# Fitting a helical minibinder to HosA

The target is the transcriptional regulator HosA from Thermaceae: MKFTLDEIMEEMWHLSSHLVWQMRLDQQRAFEGLGLSPMQAFALMCVAGGMDQPSALAFVMDTSPQGVSQLLAGLEERGLVRRELDPEDRRKVRILLTPEGEGLLERMRENWKQVSRERFSRLSPEELEMLLRSYRKLIEPREKGTTQP

The starting design is a 75-residue minibinder: SDDDDVKLLLLYLLVAIIATIIVIAHVKRQIKKIDDEGDDEGDGEKKKRLEKQLRSLQFWLRTYIEQSIYVIRNS

Modelled complex:
């Protein structure tokens, strides 16, 4: 049986759709027991990554300034973030993690590690190596000094 | 080991990003097909579902990217 590129891509779309759905379930398990909505978890990760301006959060999260304000108020009420005046511009506030917020993110990261181990346990070590080798080949530079044939 | 777990998590996030991009491209193609050819009855409802799906996929893609950045910076 012959497989065209179109047939291969159709199968890839189908498998990717199933995988994406399964990985969403993995994500929900990573949040298990933390009491966070997906939006709250995302905001905490952005703040932990250094995104301390509400406007930057609104942009990355693709939501309104009002939506970010409500989200941050909820996180602040839970003691997970705090506000402080920007030392370089006192008209601005900075959003920072509290120790409680940092602790919650550490628990989330440990859950993520567990979920990742479980997902990839489906692959043999040989299959995992093949996946990594395949990705490496896609990023290899062209041979030096070679232009065309 | 903990170093191996971090590497596996980064690989997991990479696979999630790529798979999500593939599905996003497919959903966008289906929406464009409706826009180019569509009547309103069943097509309007299907487009609504696809747009909701697209927003969800884009949210998760951003989440995977931010988690990848966080893991790289803190490992």
């Amino acid at each position: 049986m012959k497989f065209t590129l179109d047939e291969i891509m159709e199968e890839m779309w189908h498998l990717s759709s199933h995988l994406v759905w399964q990985m969403r379930l993995d994500q929900q398990r990573a949040f298990e027991g933390l009491g966070l909505s997906p939006m709250q978890a995302f905001a905490l990760m952005c703040v932990a990554g250094g995104m301390d301006q509400p406007s930057a959060l609104a942009f990355v999260m693709d939501t309104s300034p009002q939506g970010v304000s409500q989200l941050l108020a909820g996180l602040e009420e839970r003691g997970l973030v705090r506000r402080e005046l920007d030392p370089e511009d006192r008209r601005k506030v900075r959003i920072l993690l509290t120790p409680e917020g940092e602790g919650l993110l550490e628990r989330m990261r440990e859950n993520w590690k567990q979920v990742s181990r479980e997902r990839f346990s489906r692959l043999s070590p040989e299959e995992l190596e093949m996946l990594l080798r395949s990705y490496r080949k896609l990023i290899e530079p062209r041979e030096k000094g070679t232009t065309q044939p | 080991s903990d170093d191996d777990d971090v590497k596996l998590l980064l690989l997991y996030l990479l696979v999630a990003i790529i798979a999500t991009i593939i599905v996003i491209a497919h959903v966008k193609r289906q929406i464009k097909k409706i826009d180019d050819e569509g009547d309103d009855e069943g097509d309007g409802e299907k487009k609504k579902r696809l747009e909701k799906q697209l927003r969800s996929l884009q949210f998760w893609l951003r989440t995977y990217i931010e988690q990848s950045i966080y893991v790289i910076r803190n490992s």

The binder lays two helices against a largely helical surface. On helix 1, Tyr12 sits among the target's Met23, Trp112, Ser116, Arg119 and Phe120 and hydrogen-bonds to its Asp26, while Ala19 and Val23 lie against the target's Ser16. Helix 2 runs past the target's Pro38, Phe42 and Met45.

All structures and changes in binding here are computed, not measured. Each variant is built on and compared with the current lead, initially the starting design. Mutations always refer to the binder.

## Ala19→Pro + Glu66→Tyr

Is this variant a weaker or stronger predicted partner for the target?

Result: Much weaker, it appears. Tyr66 keeps the glutamate's contacts with the target's Phe42 and Cys46 and adds Met51 and Val60. Pro19 still touches the target's Ser16, but proline lacks a backbone amide hydrogen and may distort helix 1.

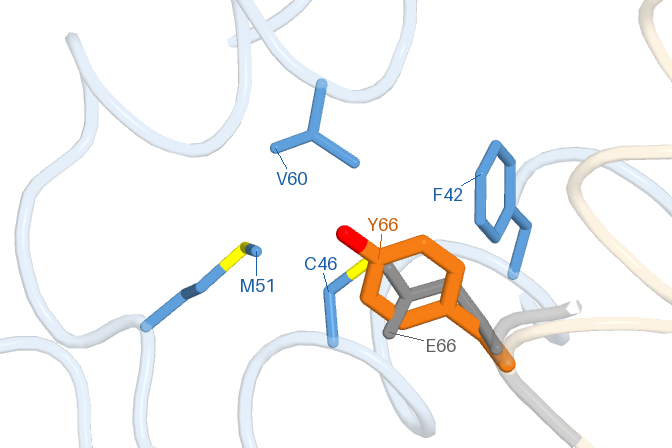
Glu66→Tyr beside the target's Phe42, Cys46, Met51 and Val60, with the old side chain gray, the new one orange and target residues blue. Throughout, dashed lines are the polar contacts of just the one model drawn; the text follows the consensus of the predictions, so the two can differ.

## Tyr12→His + Val23→Ser

Is modelled binding diminished in this variant?

Result: Yes, greatly. His12 hydrogen-bonds to the target's Asp26 and Ser116 but loses tyrosine's packing against Trp112 and Arg119. Ser23 only grazes the target's Ser16 and Ser17, where valine rested. Either loss of packing could be responsible.

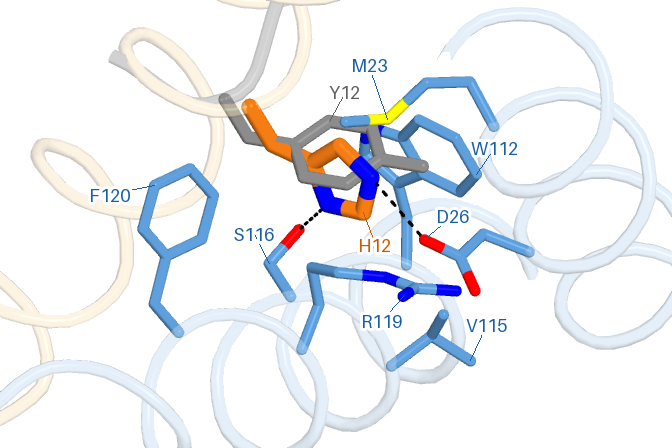
Tyr12→His among the target's Met23, Asp26, Trp112, Ser116 and Phe120.

## Tyr12→Phe + Ile22→Pro

Is this pair likely to strengthen predicted binding?

Result: No, it is probably neutral. Phe12 gives up the hydrogen bond to the target's Asp26 but keeps most of the packing, including Trp112, suggesting that the ring matters more than the hydroxyl. Pro22 largely withdraws from the target's Ser16 without evident cost.

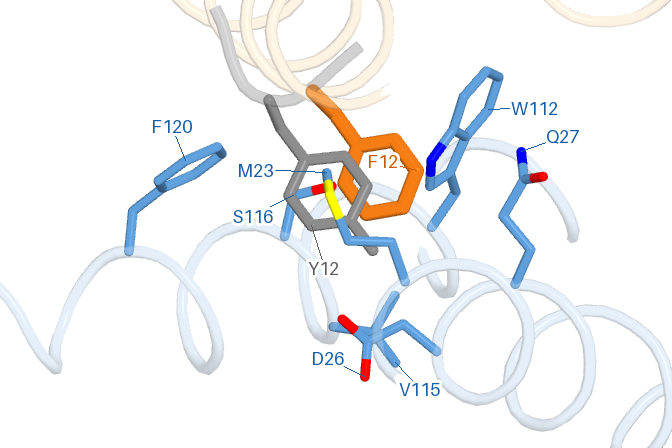
Tyr12→Phe with the target's Met23, Asp26, Gln27, Trp112 and Phe120.

## Leu8→Met + Leu9→Arg

Do these helix 1 mutations improve or worsen predicted binding?

Result: They worsen it. Met8 stays on the target's Phe120 but trades Arg117 for Ser116. Arg9 retains leucine's contact with the target's Trp112, yet brings a positive charge close to Arg109, a plausible source of repulsion.

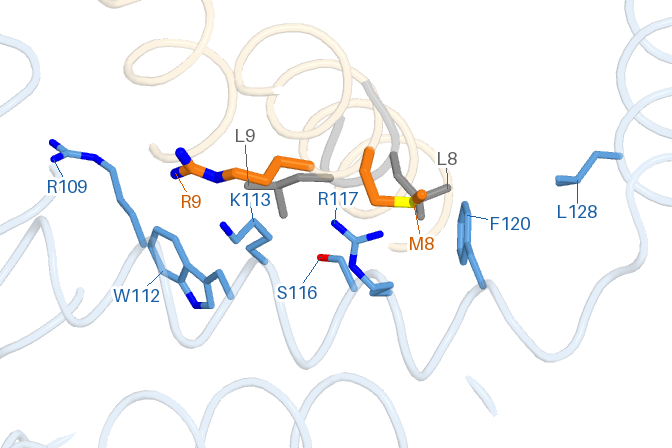
Leu8→Met and Leu9→Arg near the target's Arg109, Trp112, Arg117 and Phe120.

## Tyr12→Met + Gln67→Leu

Would this pair tighten or loosen the modelled grip?

Result: Loosen it, considerably. Met12 no longer reaches the target's Asp26, Trp112 or Arg119. On helix 2, Leu67 loses glutamine's hydrogen bond to the target's Trp112 and its contact with Met45. Both helices give something up around the same tryptophan.

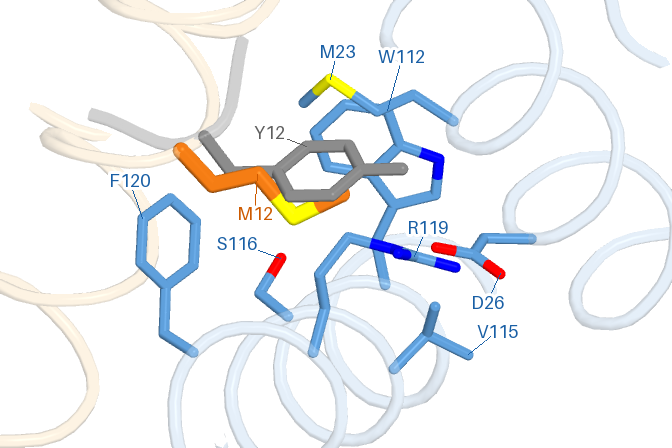
Tyr12→Met with the target's Met23, Asp26, Trp112 and Phe120.

## Ala19→Tyr + Tyr70→Leu

Which way does predicted affinity move with these mutations?

Result: Sharply downward. Tyr19 adds the target's Leu19 to alanine's contact with Ser16, and Leu70 adds the target's Met45 while staying on Ala48. Those gains don't explain the drop, though a large ring at position 19 might crowd the facing helix.

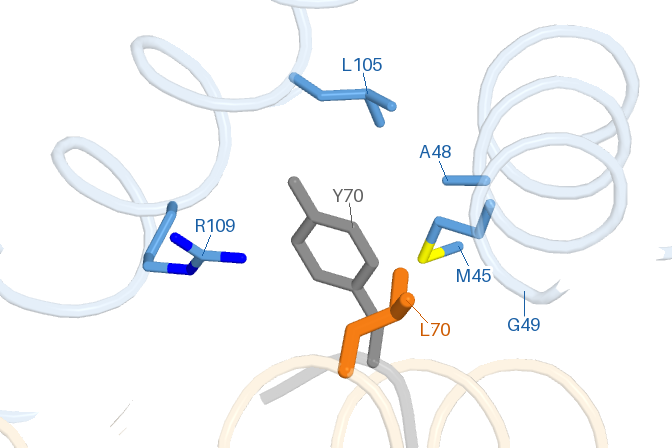
Tyr70→Leu near the target's Met45, Ala48, Leu105 and Arg109.

## Tyr12→Ile + Tyr70→Glu

Does this variant make a weaker or stronger partner in the model?

Result: A far weaker one. The mutations remove an aromatic ring from each helix, one from the target's Met23 and Phe120 pocket and one from beside its Ala48. No reliable bound arrangement emerges, so the new contacts cannot be read.

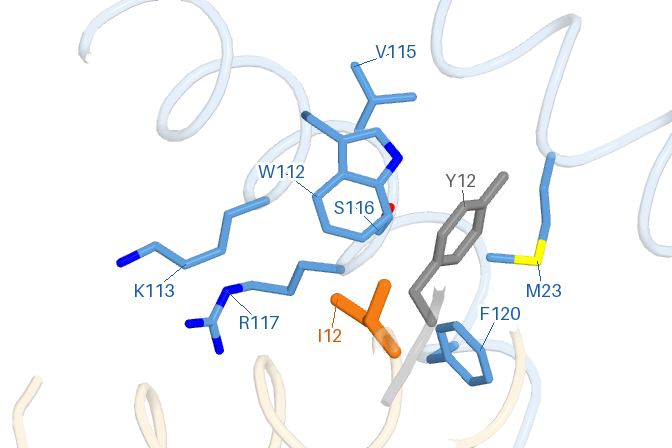
Tyr12→Ile with the target's Met23, Trp112, Ser116 and Phe120.

## Phe59→Leu + Arg62→Glu

Is predicted binding diminished by these helix 2 mutations?

Result: No, it is about the same. Leu59 keeps the target's Phe42 but releases Pro38 and Met39. Glu62 loses arginine's contact with the target's Phe42 and its hydrogen bond to the Val60 backbone. These interactions seem dispensable.

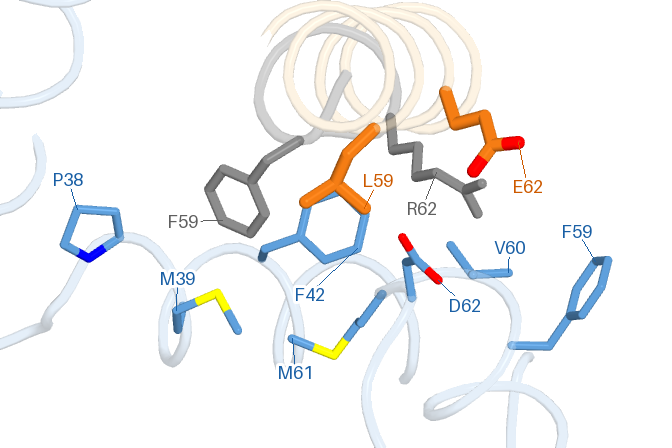
Phe59→Leu and Arg62→Glu beside the target's Pro38, Met39, Phe42 and Val60.

## Leu13→Asp + Gln67→Met

Are these mutations likely to strengthen modelled binding?

Result: Yes, likely, and this variant becomes the current lead. Leu13 had no consistent target contact, whereas Asp13 hydrogen-bonds to the target's Trp112. Met67 surrenders glutamine's bond to that tryptophan but packs against it, Met45 and now Met108.

The pair may divide the work, with aspartate accepting the indole's hydrogen bond while flexible methionine fills a greasy space. Neither is tested alone.

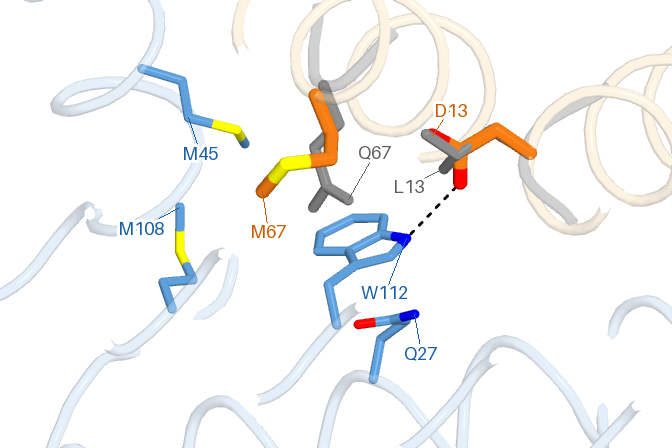
Leu13→Asp and Gln67→Met around the target's Met45, Met108 and Trp112.

## Ala19→Phe + Tyr70→Trp

Does this pair improve or worsen computed binding?

Result: It worsens it markedly. Phe19 touches the target's Ser16 and Leu19, while the binder's Ile22 loses Ser16 and its His26 loses a hydrogen bond to Trp13, hinting that bulk displaces helix 1. Trp70 keeps the target's Leu105 and Arg109, which tyrosine reaches in this lead, but loses Ala48.

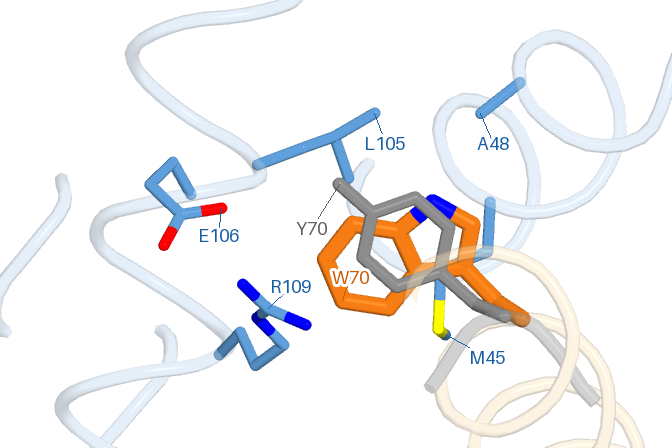
Tyr70→Trp near the target's Ala48, Leu105 and Arg109.

## His26→Gly + Thr63→Phe

Would these mutations tighten or loosen the predicted grip?

Result: Tighten it, so both join the current lead. Thr63 only skimmed the target, whereas Phe63 nestles among its Phe31, Pro38, Ala41, Phe42, Met45 and Trp112. Gly26 gives up histidine's hydrogen bond and packing with the target's Trp13. Filling a hydrophobic pocket is the likelier explanation, though the mutations are not separated.

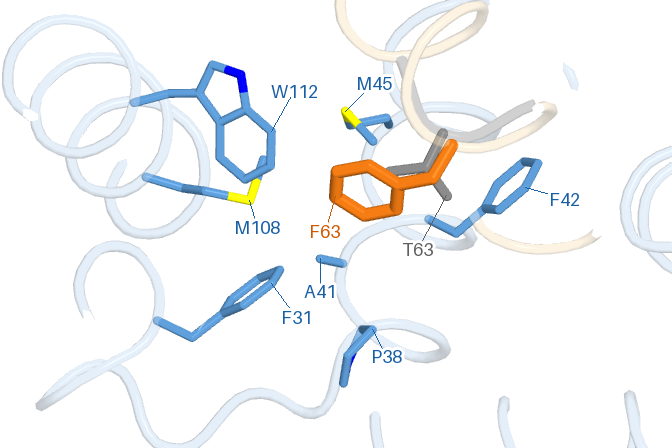
Thr63→Phe among the target's Phe31, Pro38, Ala41, Phe42, Met45 and Trp112.

## Ser56→Glu + Trp60→Asp

Where does computed affinity go with these acidic side chains?

Result: Essentially nowhere. Asp60 exchanges tryptophan's packing on the target's Gln27, Phe31 and Pro38 for a salt bridge with Arg24, which may compensate. Glu56, like serine, only brushes the target's Arg24.

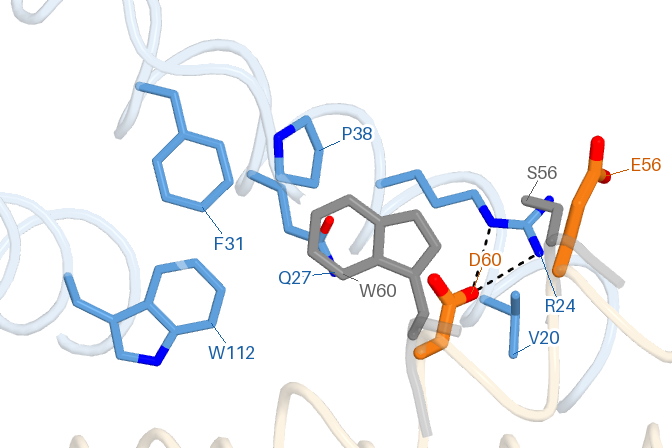
Ser56→Glu and Trp60→Asp near the target's Arg24, Gln27, Phe31 and Pro38.

## Lys46→Arg + Trp60→Asp

Is this variant predicted to be a weaker or stronger partner?

Result: Apparently neither. Position 46 makes no lasting target contact with either side chain. Asp60 again pairs with the target's Arg24, supporting the idea that a salt bridge can replace the tryptophan's packing.

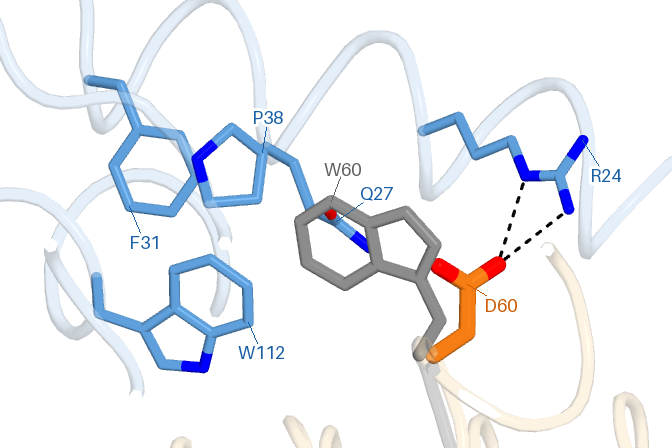
Trp60→Asp with the target's Arg24, Gln27, Phe31 and Pro38.

## Ser56→Glu + Glu66→Tyr

Is modelled binding diminished with this combination?

Result: No, it holds roughly steady. Glu56 stays peripheral, and Tyr66 gains the target's Met51 and Val60 while losing Met45. Tolerance of tyrosine here points to Ala19→Pro as the problem in the first variant, although the lead has since changed.

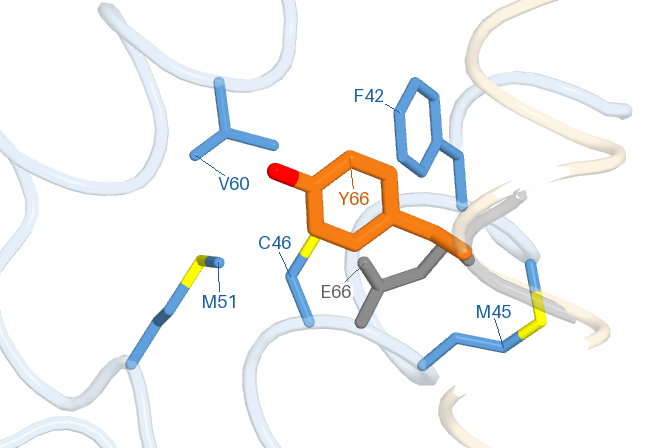
Glu66→Tyr beside the target's Phe42, Met45, Cys46, Met51 and Val60.

## Leu9→Ile + Arg62→Asn

Is this variant predicted to bind more strongly?

Result: No, it looks neutral. Ile9, the same size as leucine, preserves contact with the target's Trp112 and Lys113. Asn62 stays on the target's Phe42 but loses the salt bridge that arginine makes with its Asp62 in this lead, apparently at little cost.

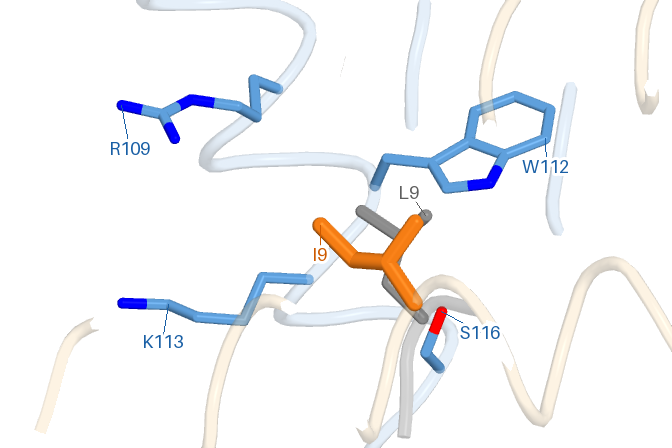
Leu9→Ile against the target's Trp112 and Lys113.

## Asp2→Tyr + Tyr12→Arg

Does predicted binding improve or worsen with this pair?

Result: It worsens substantially. Tyr2 drops aspartate's salt bridge with the target's Lys113. Arg12 forms one with the target's Asp26 and hydrogen-bonds to its Met23 backbone, but a charged, flexible chain may be a poor substitute for a ring in this partly hydrophobic pocket.

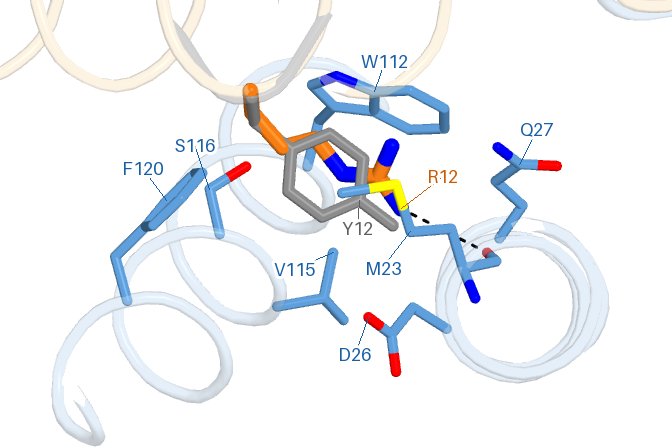
Tyr12→Arg among the target's Met23, Asp26, Trp112 and Phe120.

## Leu9→Phe + Arg73→Tyr

Would these aromatic side chains tighten or loosen the computed grip?

Result: Loosen it a great deal. Phe9 keeps the target's Trp112 but loses Lys113. Tyr73 forfeits arginine's hydrogen bond to the target's Gly49 backbone and finds no stable replacement. Either a poor fit or the missing bond could contribute.

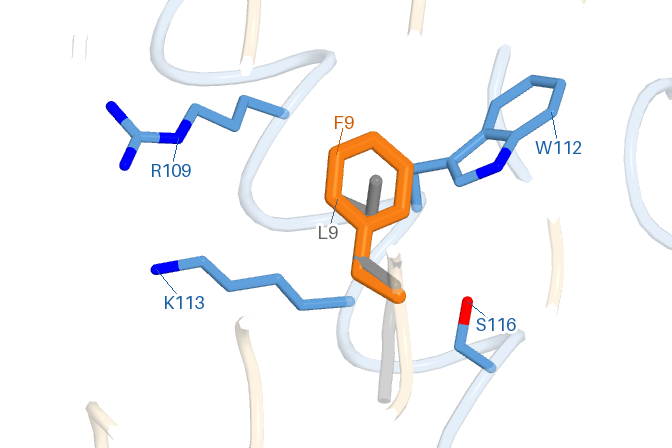
Leu9→Phe near the target's Arg109, Trp112 and Lys113.

## Tyr12→Asn + Trp60→Gln

In which direction does predicted affinity move here?

Result: Downward. Asn12 hydrogen-bonds to the target's Ser116 and keeps Phe120, but abandons the rest of tyrosine's pocket. Gln60 loses tryptophan's packing and cannot form aspartate's salt bridge with the target's Arg24. The contacts don't explain why this costs less than several other position 12 variants.

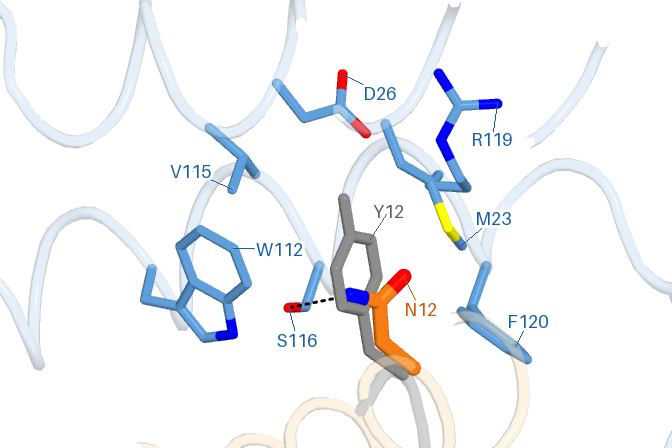
Tyr12→Asn with the target's Met23, Asp26, Trp112, Ser116 and Phe120.

## Arg29→Ser + Phe59→Tyr

Is this variant a weaker or stronger partner, as modelled?

Result: Weaker, it appears. Ser29 loses arginine's glancing contact with the target's Trp13. Tyr59 keeps the packing on the target's Pro38, Met39 and Phe42 and adds hydrogen bonds to the backbone there. The reason is unclear, though stripping water from a hydroxyl can cost more than its bonds repay.

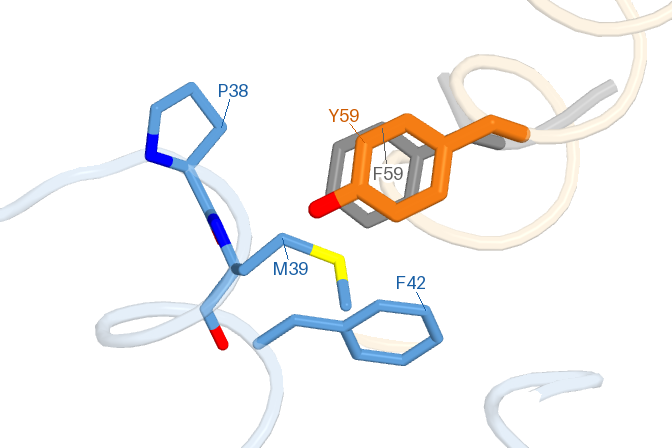
Phe59→Tyr against the target's Pro38, Met39 and Phe42.

## What HosA wants from a binder

The best design carries Leu13→Asp + His26→Gly + Thr63→Phe + Gln67→Met, and its predicted binding is far better than the starting design's.

Its sequence is: SDDDDVKLLLLYDLVAIIATIIVIAGVKRQIKKIDDEGDDEGDGEKKKRLEKQLRSLQFWLRFYIEMSIYVIRNS

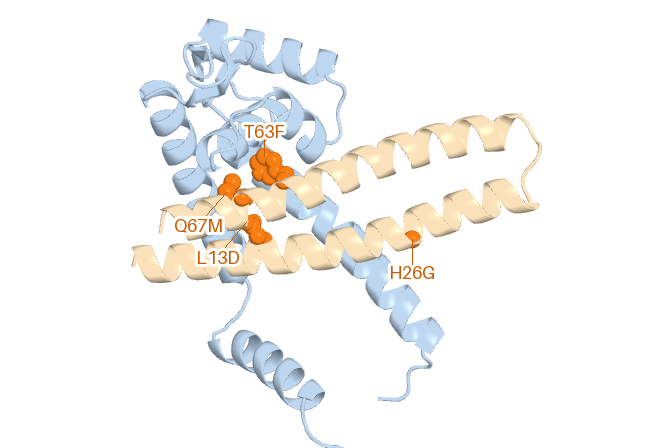
The final complex, with the target pale blue, the binder pale orange and side chains that differ from the start as orange spheres.

The predictions favor a binder that surrounds the target's Trp112 from both helices. That means tyrosine or phenylalanine at binder position 12, leucine or isoleucine at 9, a hydrogen-bond acceptor at 13, phenylalanine in the pocket at 63 and methionine at 67. Because mutations came in pairs, these individual preferences remain inferences.

They also favor keeping the binder's Ala19 small and retaining Tyr70 and Arg73, although replacements there always accompanied other suspect changes. Position 60 accepts tryptophan for packing or aspartate for a salt bridge, while 56, 62 and 66 look permissive.

The changes to avoid, on these predictions, are losing the six-membered ring at 12, putting proline or bulk at 19, and placing a positive charge at 9 beside the target's Arg109. Extra polar contacts alone are no guarantee of a gain, and this surface seems to reward well-fitted hydrophobic packing most.